A tryptophan sits on a loop just ahead of a pair of cysteines, offering a binder a broad aromatic face to lean on. It belongs to the target, a TlpA family protein disulfide reductase from Ferrovibrio.

Target sequence: MKRFLTVLAAVCAMAGSAMAADLPRQELPRLGEMQKFSVSAERKPAALAEFLDPNDRPVTLEAFRGKVVLLNLWATWCVPCREEMPALDRLQAKRGSKDFAVVAVAQDRSGRAKVEIFLGQIGARHLASYLDTSMKSGRAWGTIGLPTSILIDRQGREIGRLIGAAEWDQADALRLIDAAIAEK

Starting minibinder, 67 residues: MRKTVRRGDLEITRERNDEDDIVYVSARRGDAIVVMGEDFTLSVQVQAAEALGAPSSHAAELLRRVR

The predicted pose of the binder on its target:
């Protein structure tokens, strides 16, 4: 009896390990707008590019290890970026936890004041204001335009990305994000 | 310092944001928009427009014309 139960537990552990190790890109729910989400052929570590936290201290994605991260590159001068920020704030309200964070990094050379004025204008209460005044982090993350949102797993590896704006707080985006959170 | 070129449903605009002293290129296809750095290579800019569903040949033509 106990040896049989030990074998079943080992099988469950292997199945769980297989599910946590590498999800096939076809298994992620990409419905509606999320059909534009491009799943990485192989999950690679996201670059540890330096940016600034809300207190202007240097930080990298290492600070978020253990969480699923939606890394969003934006700027106050980027119209489609500004249009999606309310949805990102609502996403942070709905899913922000020990398991998930929206990390919106503003690509604003002129600094923090414009970023915080804009977030105040839209009533954003849940997003932390991350900043890259060097505007170099986007190159390190291989971004080709703004806005770009990169979904990162708990081990800091890129699951995939979406170029352009999206309604990140709506059902199809939440379904994708919840699937990433459910991994391990 | 604003130049817009169009082909089909693709629109490419190059403009300066004077307040931030940034020149950028935007691609619009219907309601979808992406903004790109002027210093990106033509190939990278074409890839960004293709992410909106634009044909490569249309994107390449317009991006050359706006540069």
């Amino acid at each position: 009896m106990k040896r049989f139960l030990t074998v079943l537990a080992a099988v469950c552990a292997m199945a769980g390990s297989a599910m946590a190790a590498d999800l096939p890109r076809q298994e992620l729910p990409r419905l509606g707008e999320m059909q534009k989400f491009s799943v990485s052929a192989e999950r690679k570590p996201a670059a540890l590019a330096e940016f600034l936290d809300p207190n202007d201290r240097p930080v990298t994605l290492e600070a978020f290890r253990g969480k699923v991260v939606l890394l969003n590159l934006w700027a106050t001068w980027c119209v489609p970026c500004r249009e999606e920020m309310p949805a990102l704030d609502r996403l942070q309200a709905k899913r922000g936890s020990k398991d998930f964070a929206v990390v919106a990094v503003a690509q604003d050379r002129s600094g923090r004041a414009k970023v915080e004025i804009f977030l105040g204008q839209i009533g954003a209460r849940h997003l932390a204001s991350y900043l890259d005044t060097s505007m170099k982090s986007g190159r390190a993350w291989g971004t080709i335009g703004l806005p770009t949102s990169i979904l990162i797993d708990r081990q800091g590896r890129e699951i995939g990305r979406l170029i352009g704006a999206a309604e990140w707080d709506q059902a199809d985006a939440l379904r994708l994000i919840d699937a990433a959170i459910a991994e391990k | 310092m604003r130049k817009t070129v169009r082909r089909g449903d693709l629109e490419i605009t190059r403009e300066r944001n004077d307040e931030d002293d940034i020149v950028y290129v935007s691609a619009r296809r219907g309601d979808a928009i992406v903004v790109m750095g002027e210093d990106f290579t033509l190939s990278v800019q074409v890839q960004a427009a293709e992410a909106l569903g634009a044909p490569s040949s249309h994107a390449a033509e317009l991006l050359r014309r706006v540069r």

Every structure here is modelled, and every gain or loss in binding is a computer's estimate, with nothing measured.

That tryptophan is the target's Trp77, and the binder's Asp20, Ile22 and Tyr24 rest against it. The binder's fourth strand runs past the target's Cys78 and Pro80, with Val35 hydrogen bonding to the target's Leu146, backbone to backbone. The binder's Phe40, Val44 and Ala48 gather around the target's Ile144, while its Glu19 and Asp20 form salt bridges with the target's Lys114.

Replacements are always made in the binder, and each candidate is compared with the parent, the best design so far.

The first candidate puts leucine in place of Phe40 and phenylalanine in place of Ala48, and it comes out far behind in the prediction. Both original residues, in a loop and the first helix respectively, touch the target's Ile144. Afterwards the model cannot place the binder with confidence. A ring may crowd the space a methyl group occupied, though the smaller residue at 40 could also be responsible.

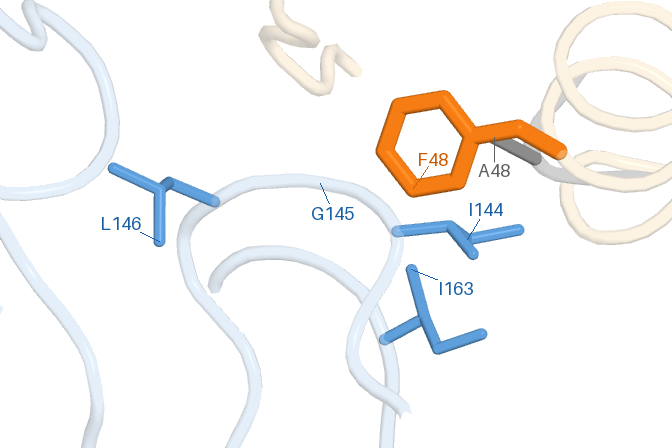
Phenylalanine in place of Ala48 near the target's Ile144, Gly145, Leu146 and Ile163, with the old side chain gray, the new one orange and target residues blue. Dashes in these pictures mark polar contacts in a single prediction; the description keeps to bonds found in a majority of the models.

Leucine in place of Gln47, with isoleucine in place of Ala48, also falls far behind. In the parent, Gln47 grazes the target's Ile144 and Ala48 sits against it, but the candidate has no reliable pose. Adding hydrophobic bulk beside a hydrophobic residue is evidently no guarantee of a fit.

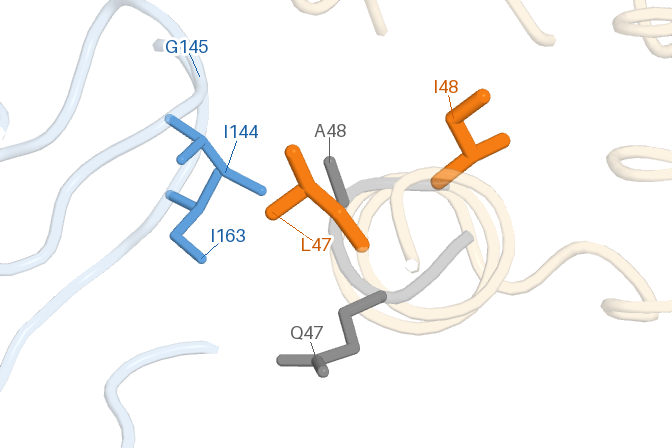
Isoleucine in place of Ala48 and leucine in place of Gln47, by the target's Ile144, Gly145 and Ile163.

With aspartate in place of Glu19 and asparagine in place of His58, the prediction is about level. The shorter acid at loop position 19 still makes the salt bridge to the target's Lys114, and position 58 stays clear of the target. The parent is kept.

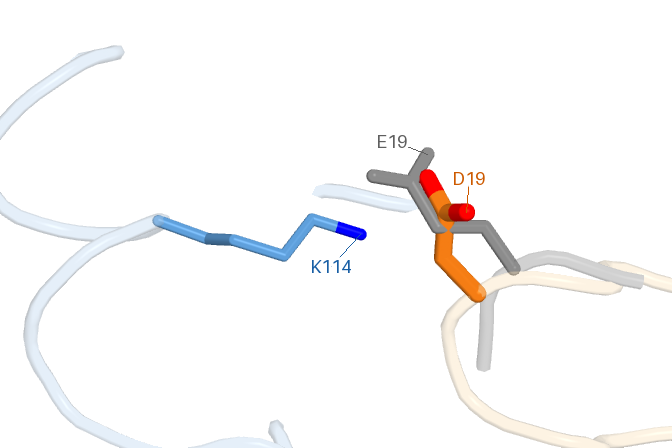
Aspartate in place of Glu19, beside the target's Lys114.

The next candidate has tyrosine in place of Glu19, leucine in place of Ile22 and valine in place of Ala48. It comes out behind. Tyr19 lies against the target's Thr76, Trp77 and Arg82, but neither it nor the binder's Asp20 now pairs with the target's Lys114. Leu22 loses hold of the target's Trp77, while Val48 keeps the contact with Ile144. The new aromatic packing may not repay these losses.

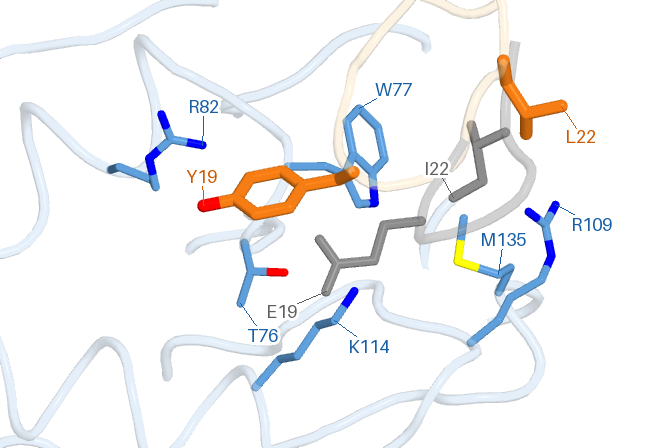
Tyrosine in place of Glu19 and leucine in place of Ile22, with target residues including Thr76, Trp77, Arg82 and Lys114.

Valine in place of Ile12 and threonine in place of Ser56 move the design ahead in the prediction, making it the new parent. Neither position, one in the second strand and one in a loop, steadily touches the target before or after. The contacts leave this gain unexplained.

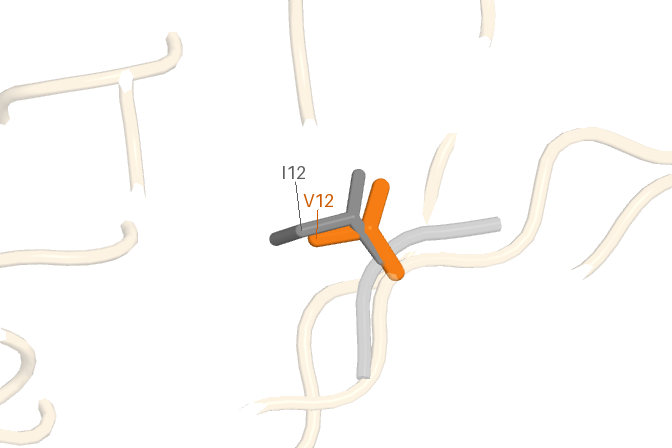
Valine in place of Ile12, with no target residue near enough to draw.

Histidine in place of Arg28, together with serine in place of Ala60, lands far behind. These positions, in the third strand and second helix, have no lasting target contact in the parent, yet the modelled pose becomes uncertain. An effect on the binder's own fold is possible.

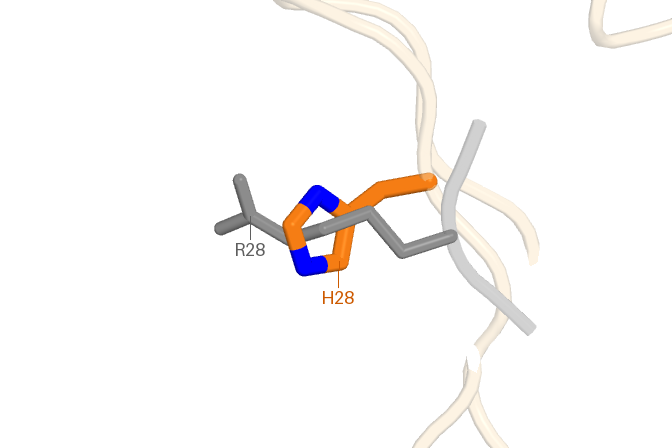
Histidine in place of Arg28, with no target residue nearby.

A candidate with phenylalanine in place of Val23, serine in place of Ala32 and phenylalanine in place of Gln45 trails by a wide margin. None of the original residues holds the target, and neither new ring does. Ser32 gains a hydrogen bond to the target's Lys36, but the binder's Glu19 loses the target's Lys114, and its Asp20 leaves both the target's Ser110 and the like-charged Asp108. The loop appears to be disturbed indirectly.

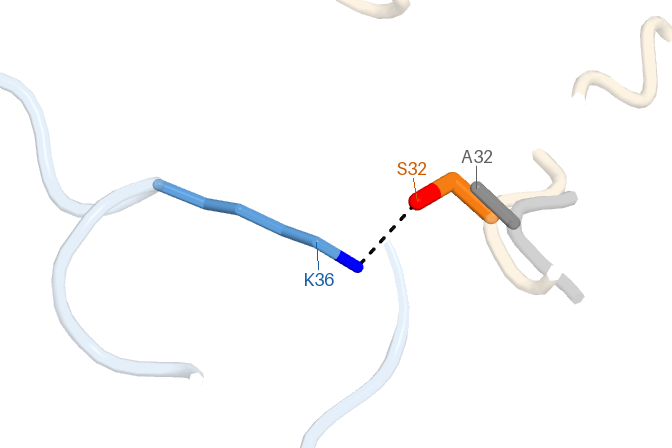
Serine in place of Ala32, beside the target's Lys36.

Valine in place of Ala48, serine in place of Ala60 and isoleucine in place of Val66 come out far behind as well. Position 48 and the binder's Phe40 both lose the target's Ile144, although Gln47 moves onto it, and the binder's Val34 leaves the target's Gly145. Positions 60 and 66 stay off the interface. Loosened hydrophobic packing is a plausible cause, but no single replacement can be blamed.

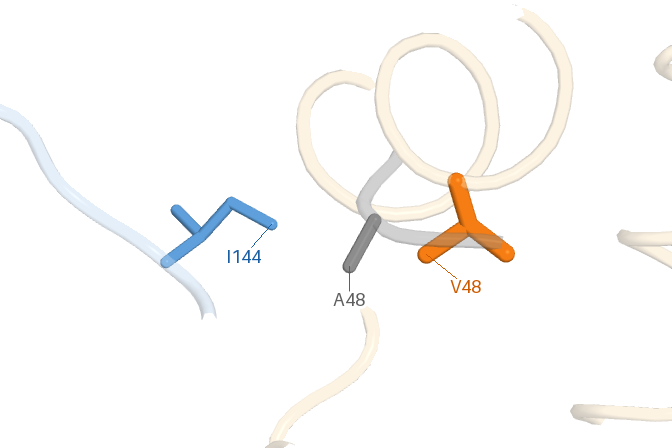
Valine in place of Ala48, with the target's Ile144.

Pairing serine in place of Ala27 with valine in place of Ala48 puts the candidate ahead, and both replacements pass into the parent. Ser27, in the third strand, makes no steady target contact, and Val48 only brushes the target's Ile144.

What changes is the pose. The binder's Ala32 now meets the target's Pro80, Ile33 meets Ile163, and Val34 meets Cys78, while the binder's Glu19 and Asp20 give up their contacts with the target's Lys114, Asp108 and Ser110. Val34 also takes over the backbone bond to the target's Leu146. This reseating of the fourth strand may explain the gain, and the mixed showing of valine at 48 suggests that its value depends on the replacements around it.

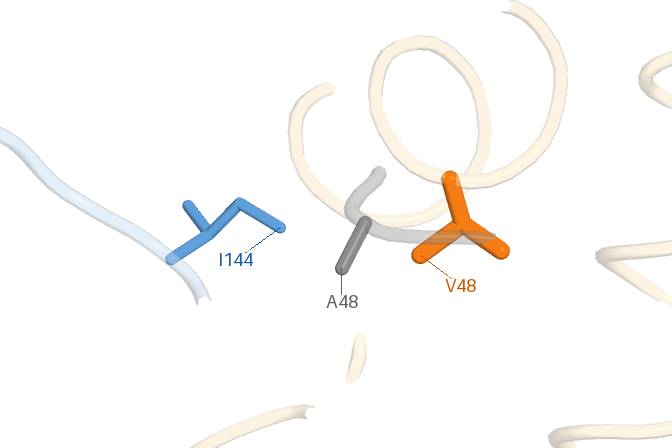
Valine in place of Ala48, shown against the target's Ile144.

Glutamine in place of Ile22, histidine in place of Tyr24 and threonine in place of Val34 leave the design far behind in the prediction. Positions 22 and 24 touch the target's Trp77 much as before. Thr34 keeps Trp77 and the backbone bond to Leu146 but loses the target's Cys78 and Pro80, and the binder's Met36 lets go of the target's Ile144 and Leu146. Threonine is shaped like valine, but its hydroxyl probably suits this nonpolar patch less well.

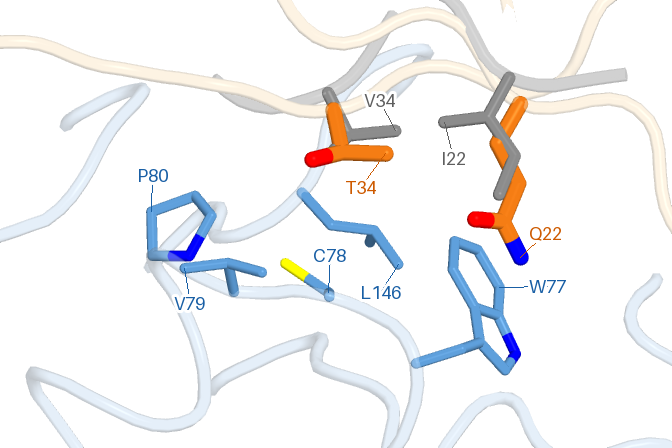
Threonine in place of Val34 and glutamine in place of Ile22, by the target's Trp77, Cys78, Pro80 and Leu146.

Next come histidine in place of Arg28, asparagine in place of Thr41 and leucine in place of Gln45. The candidate comes out ahead and becomes the parent. None of these positions holds the target, so their effect seems indirect. The binder's Ile33 adds the target's Gly145 and Gly164, its Met36 trades the target's Ile144 and Leu146 for Met135, and its Gln47 leaves the target's Ile163. Histidine at 28, earlier part of a losing pair, is tolerated in this setting.

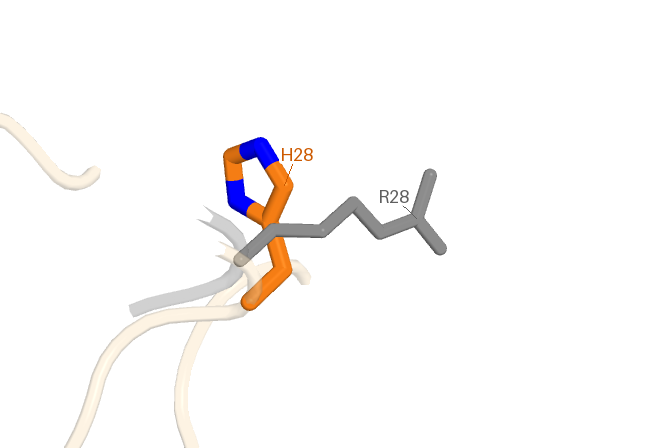
Histidine in place of Arg28, too far from the target for any of its residues to appear.

Leucine in place of Ile22, aspartate in place of Glu38 and arginine in place of Val44 finish roughly even with the parent, which stays. Leu22 keeps the target's Trp77. Arg44 still lies along the target's Ile144 and adds a hydrogen bond to its backbone, but the shorter Asp38 loses the salt bridge to the target's Arg139. Elsewhere, the binder's Tyr24 gains the target's Pro80 and its Ile33 loses the target's Gly164. These changes may simply cancel.

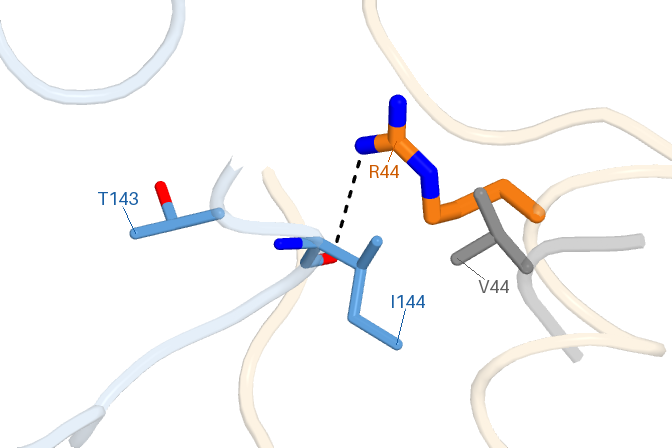
Arginine in place of Val44, by the target's Thr143 and Ile144.

The prediction puts threonine in place of Ile33, valine in place of Glu38 and phenylalanine in place of Ala51 far behind. In the parent, Ile33 covers the target's Gly145, Ile163 and Gly164, Glu38 pairs with Arg139, and Ala51 sits against Ile163. No dependable pose remains, so lost hydrophobic surface, lost charge and crowding are all possible causes.

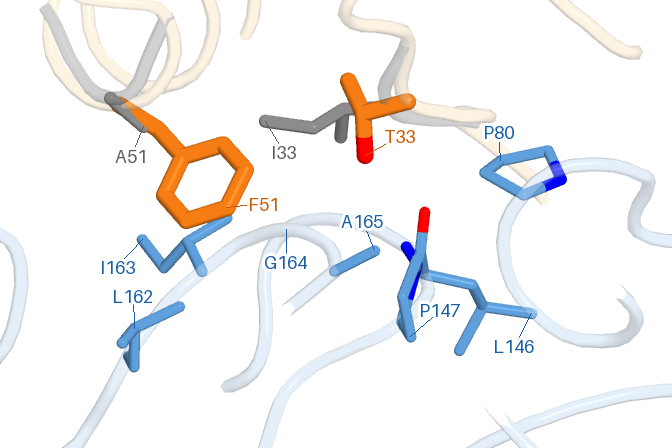
Threonine in place of Ile33 and phenylalanine in place of Ala51, laid onto the parent's pose near the target's Leu146, Pro147, Ile163 and Gly164.

With leucine in place of Ala32 and leucine in place of Asp39, the candidate falls behind. Leu32 makes fuller contact with the target's Pro80 than alanine does. In the loop, however, Leu39 merely skims the target's Arg139 and Thr143, where aspartate forms a salt bridge with Arg139. The missing charge pair likely outweighs the extra packing.

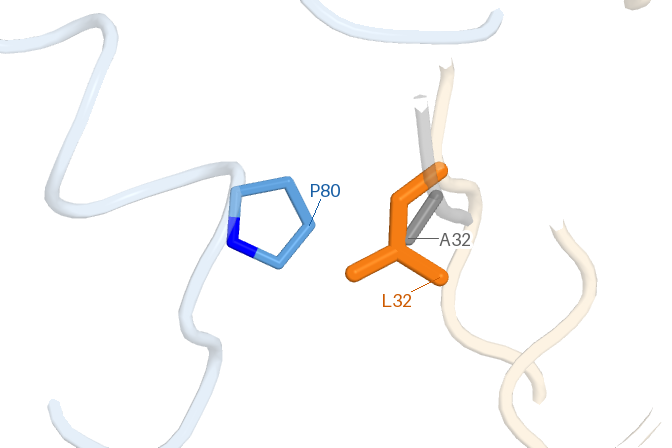
Leucine in place of Ala32, beside the target's Pro80.

Tryptophan in place of Val44 and phenylalanine in place of Gln47 come out far behind. Both rings maintain contact with the target's Ile144, and Trp44 hydrogen bonds to its backbone. The binder's Val34 also gains the target's Trp77, and its Glu38 gains a salt bridge to Arg109. Yet the binder's Ala51 loses the target's Ile163 and its Ile33 loses Gly164, as though the bulky pair were levering the helix away.

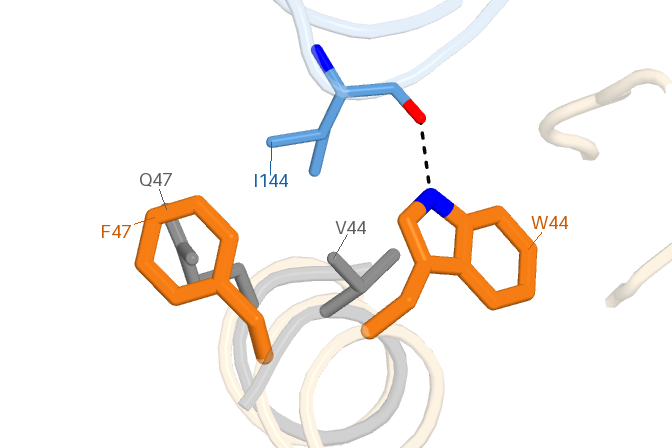
Tryptophan in place of Val44 and phenylalanine in place of Gln47, around the target's Ile144.

Leucine in place of Val34, combined with aspartate in place of Glu38, ends up behind. Leu34 preserves the backbone bond to the target's Leu146 and the contact with Cys78, but exchanges Pro80 for Trp77. Asp38 hardly reaches the target's Arg139. Since that same shortening appeared in a level candidate, the leucine may bear part of the cost.

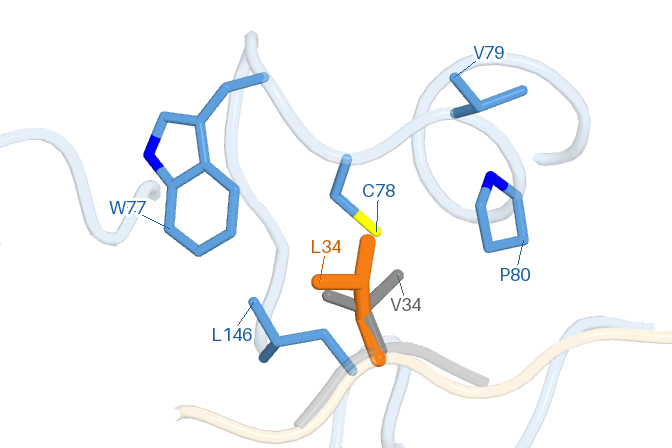
Leucine in place of Val34, among the target's Trp77, Cys78, Val79, Pro80 and Leu146.

Another candidate carries phenylalanine in place of Tyr24, glutamine in place of Ile33 and tryptophan in place of Asp39. It is far behind in the prediction. Position 24 loses its faint touch on the target's Trp77. Gln33 keeps the target's Gly145 and Ile163 and hydrogen bonds to the backbone of Leu146 and Pro147, but drops Gly164. Trp39 lies against the target's Arg139 and Ile144 without the former salt bridge, while the binder's Glu38 picks up the target's Arg109. The new bonds may not repay the cost of burying a polar amide and removing an acid.

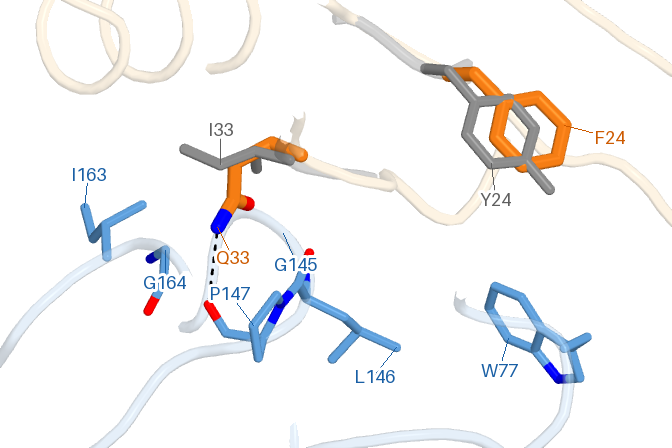
Glutamine in place of Ile33 and phenylalanine in place of Tyr24, with target residues including Trp77, Leu146, Pro147 and Ile163.

Isoleucine in place of Ser26 and aspartate in place of Ser43 bring the design far ahead in the prediction, and both are kept. Neither position steadily touches the target, but the binder's Asn17 and Asp18 now rest on the target's Trp77 and its Glu19 hydrogen bonds to that residue, while its Ile22 moves off. Isoleucine favors strands and aspartate often stabilizes the start of a helix, so a steadier fold may be presenting the loop differently. The two contributions cannot be separated.

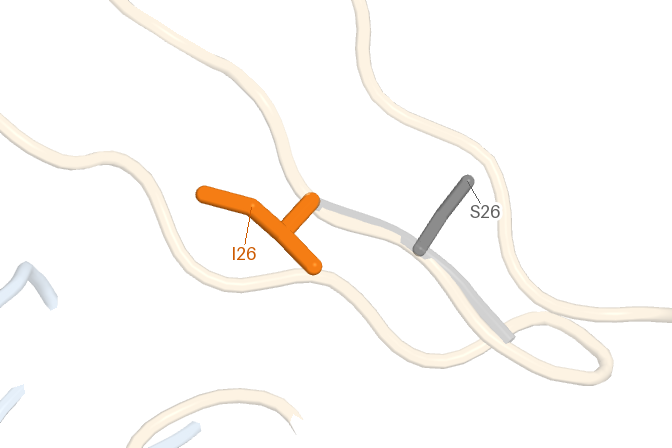
Isoleucine in place of Ser26, with no target residue within drawing range.

This candidate is the best overall, far ahead of the start in predicted binding and with a confidently modelled interface. It carries Val12, Ile26, Ser27, His28, Asn41, Asp43, Leu45, Val48 and Thr56.

Final sequence: MRKTVRRGDLEVTRERNDEDDIVYVISHRGDAIVVMGEDFNLDVLVQVAEALGAPTSHAAELLRRVR

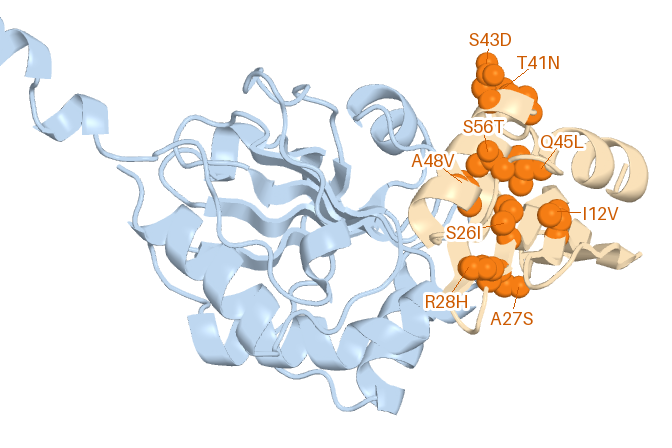
The whole final complex, with the target pale blue, the binder pale orange and the side chains that differ from the start as orange spheres.

For this target, the predictions favor a strand that pairs with the backbone of the target's Leu146 and carries branched hydrophobic side chains: isoleucine at binder position 33 against the target's Gly145, Ile163 and Gly164, and valine at 34 against Cys78 and Pro80. Beside it, they favor a helix with modest side chains, the binder's Val44, Gln47 and Val48 around the target's Ile144 and its Ala51 against Ile163.

In the best model, the target's Trp77 is surrounded by the binder's polar loop at 17 to 19, together with Val23 and Met36. Acids serve the edges, with the binder's Asp21 meeting the target's Arg109 and its Glu38 meeting Arg139. Candidates that remove the acid at 39 also fall behind, although it makes no steady contact in the final model.

The predictions argue against aromatic rings on the helix face and polar side chains at 33 or 34, with the caution that each was tried alongside other replacements. They also reward attention to residues away from the interface: of the replacements kept, only Val48 touches the target.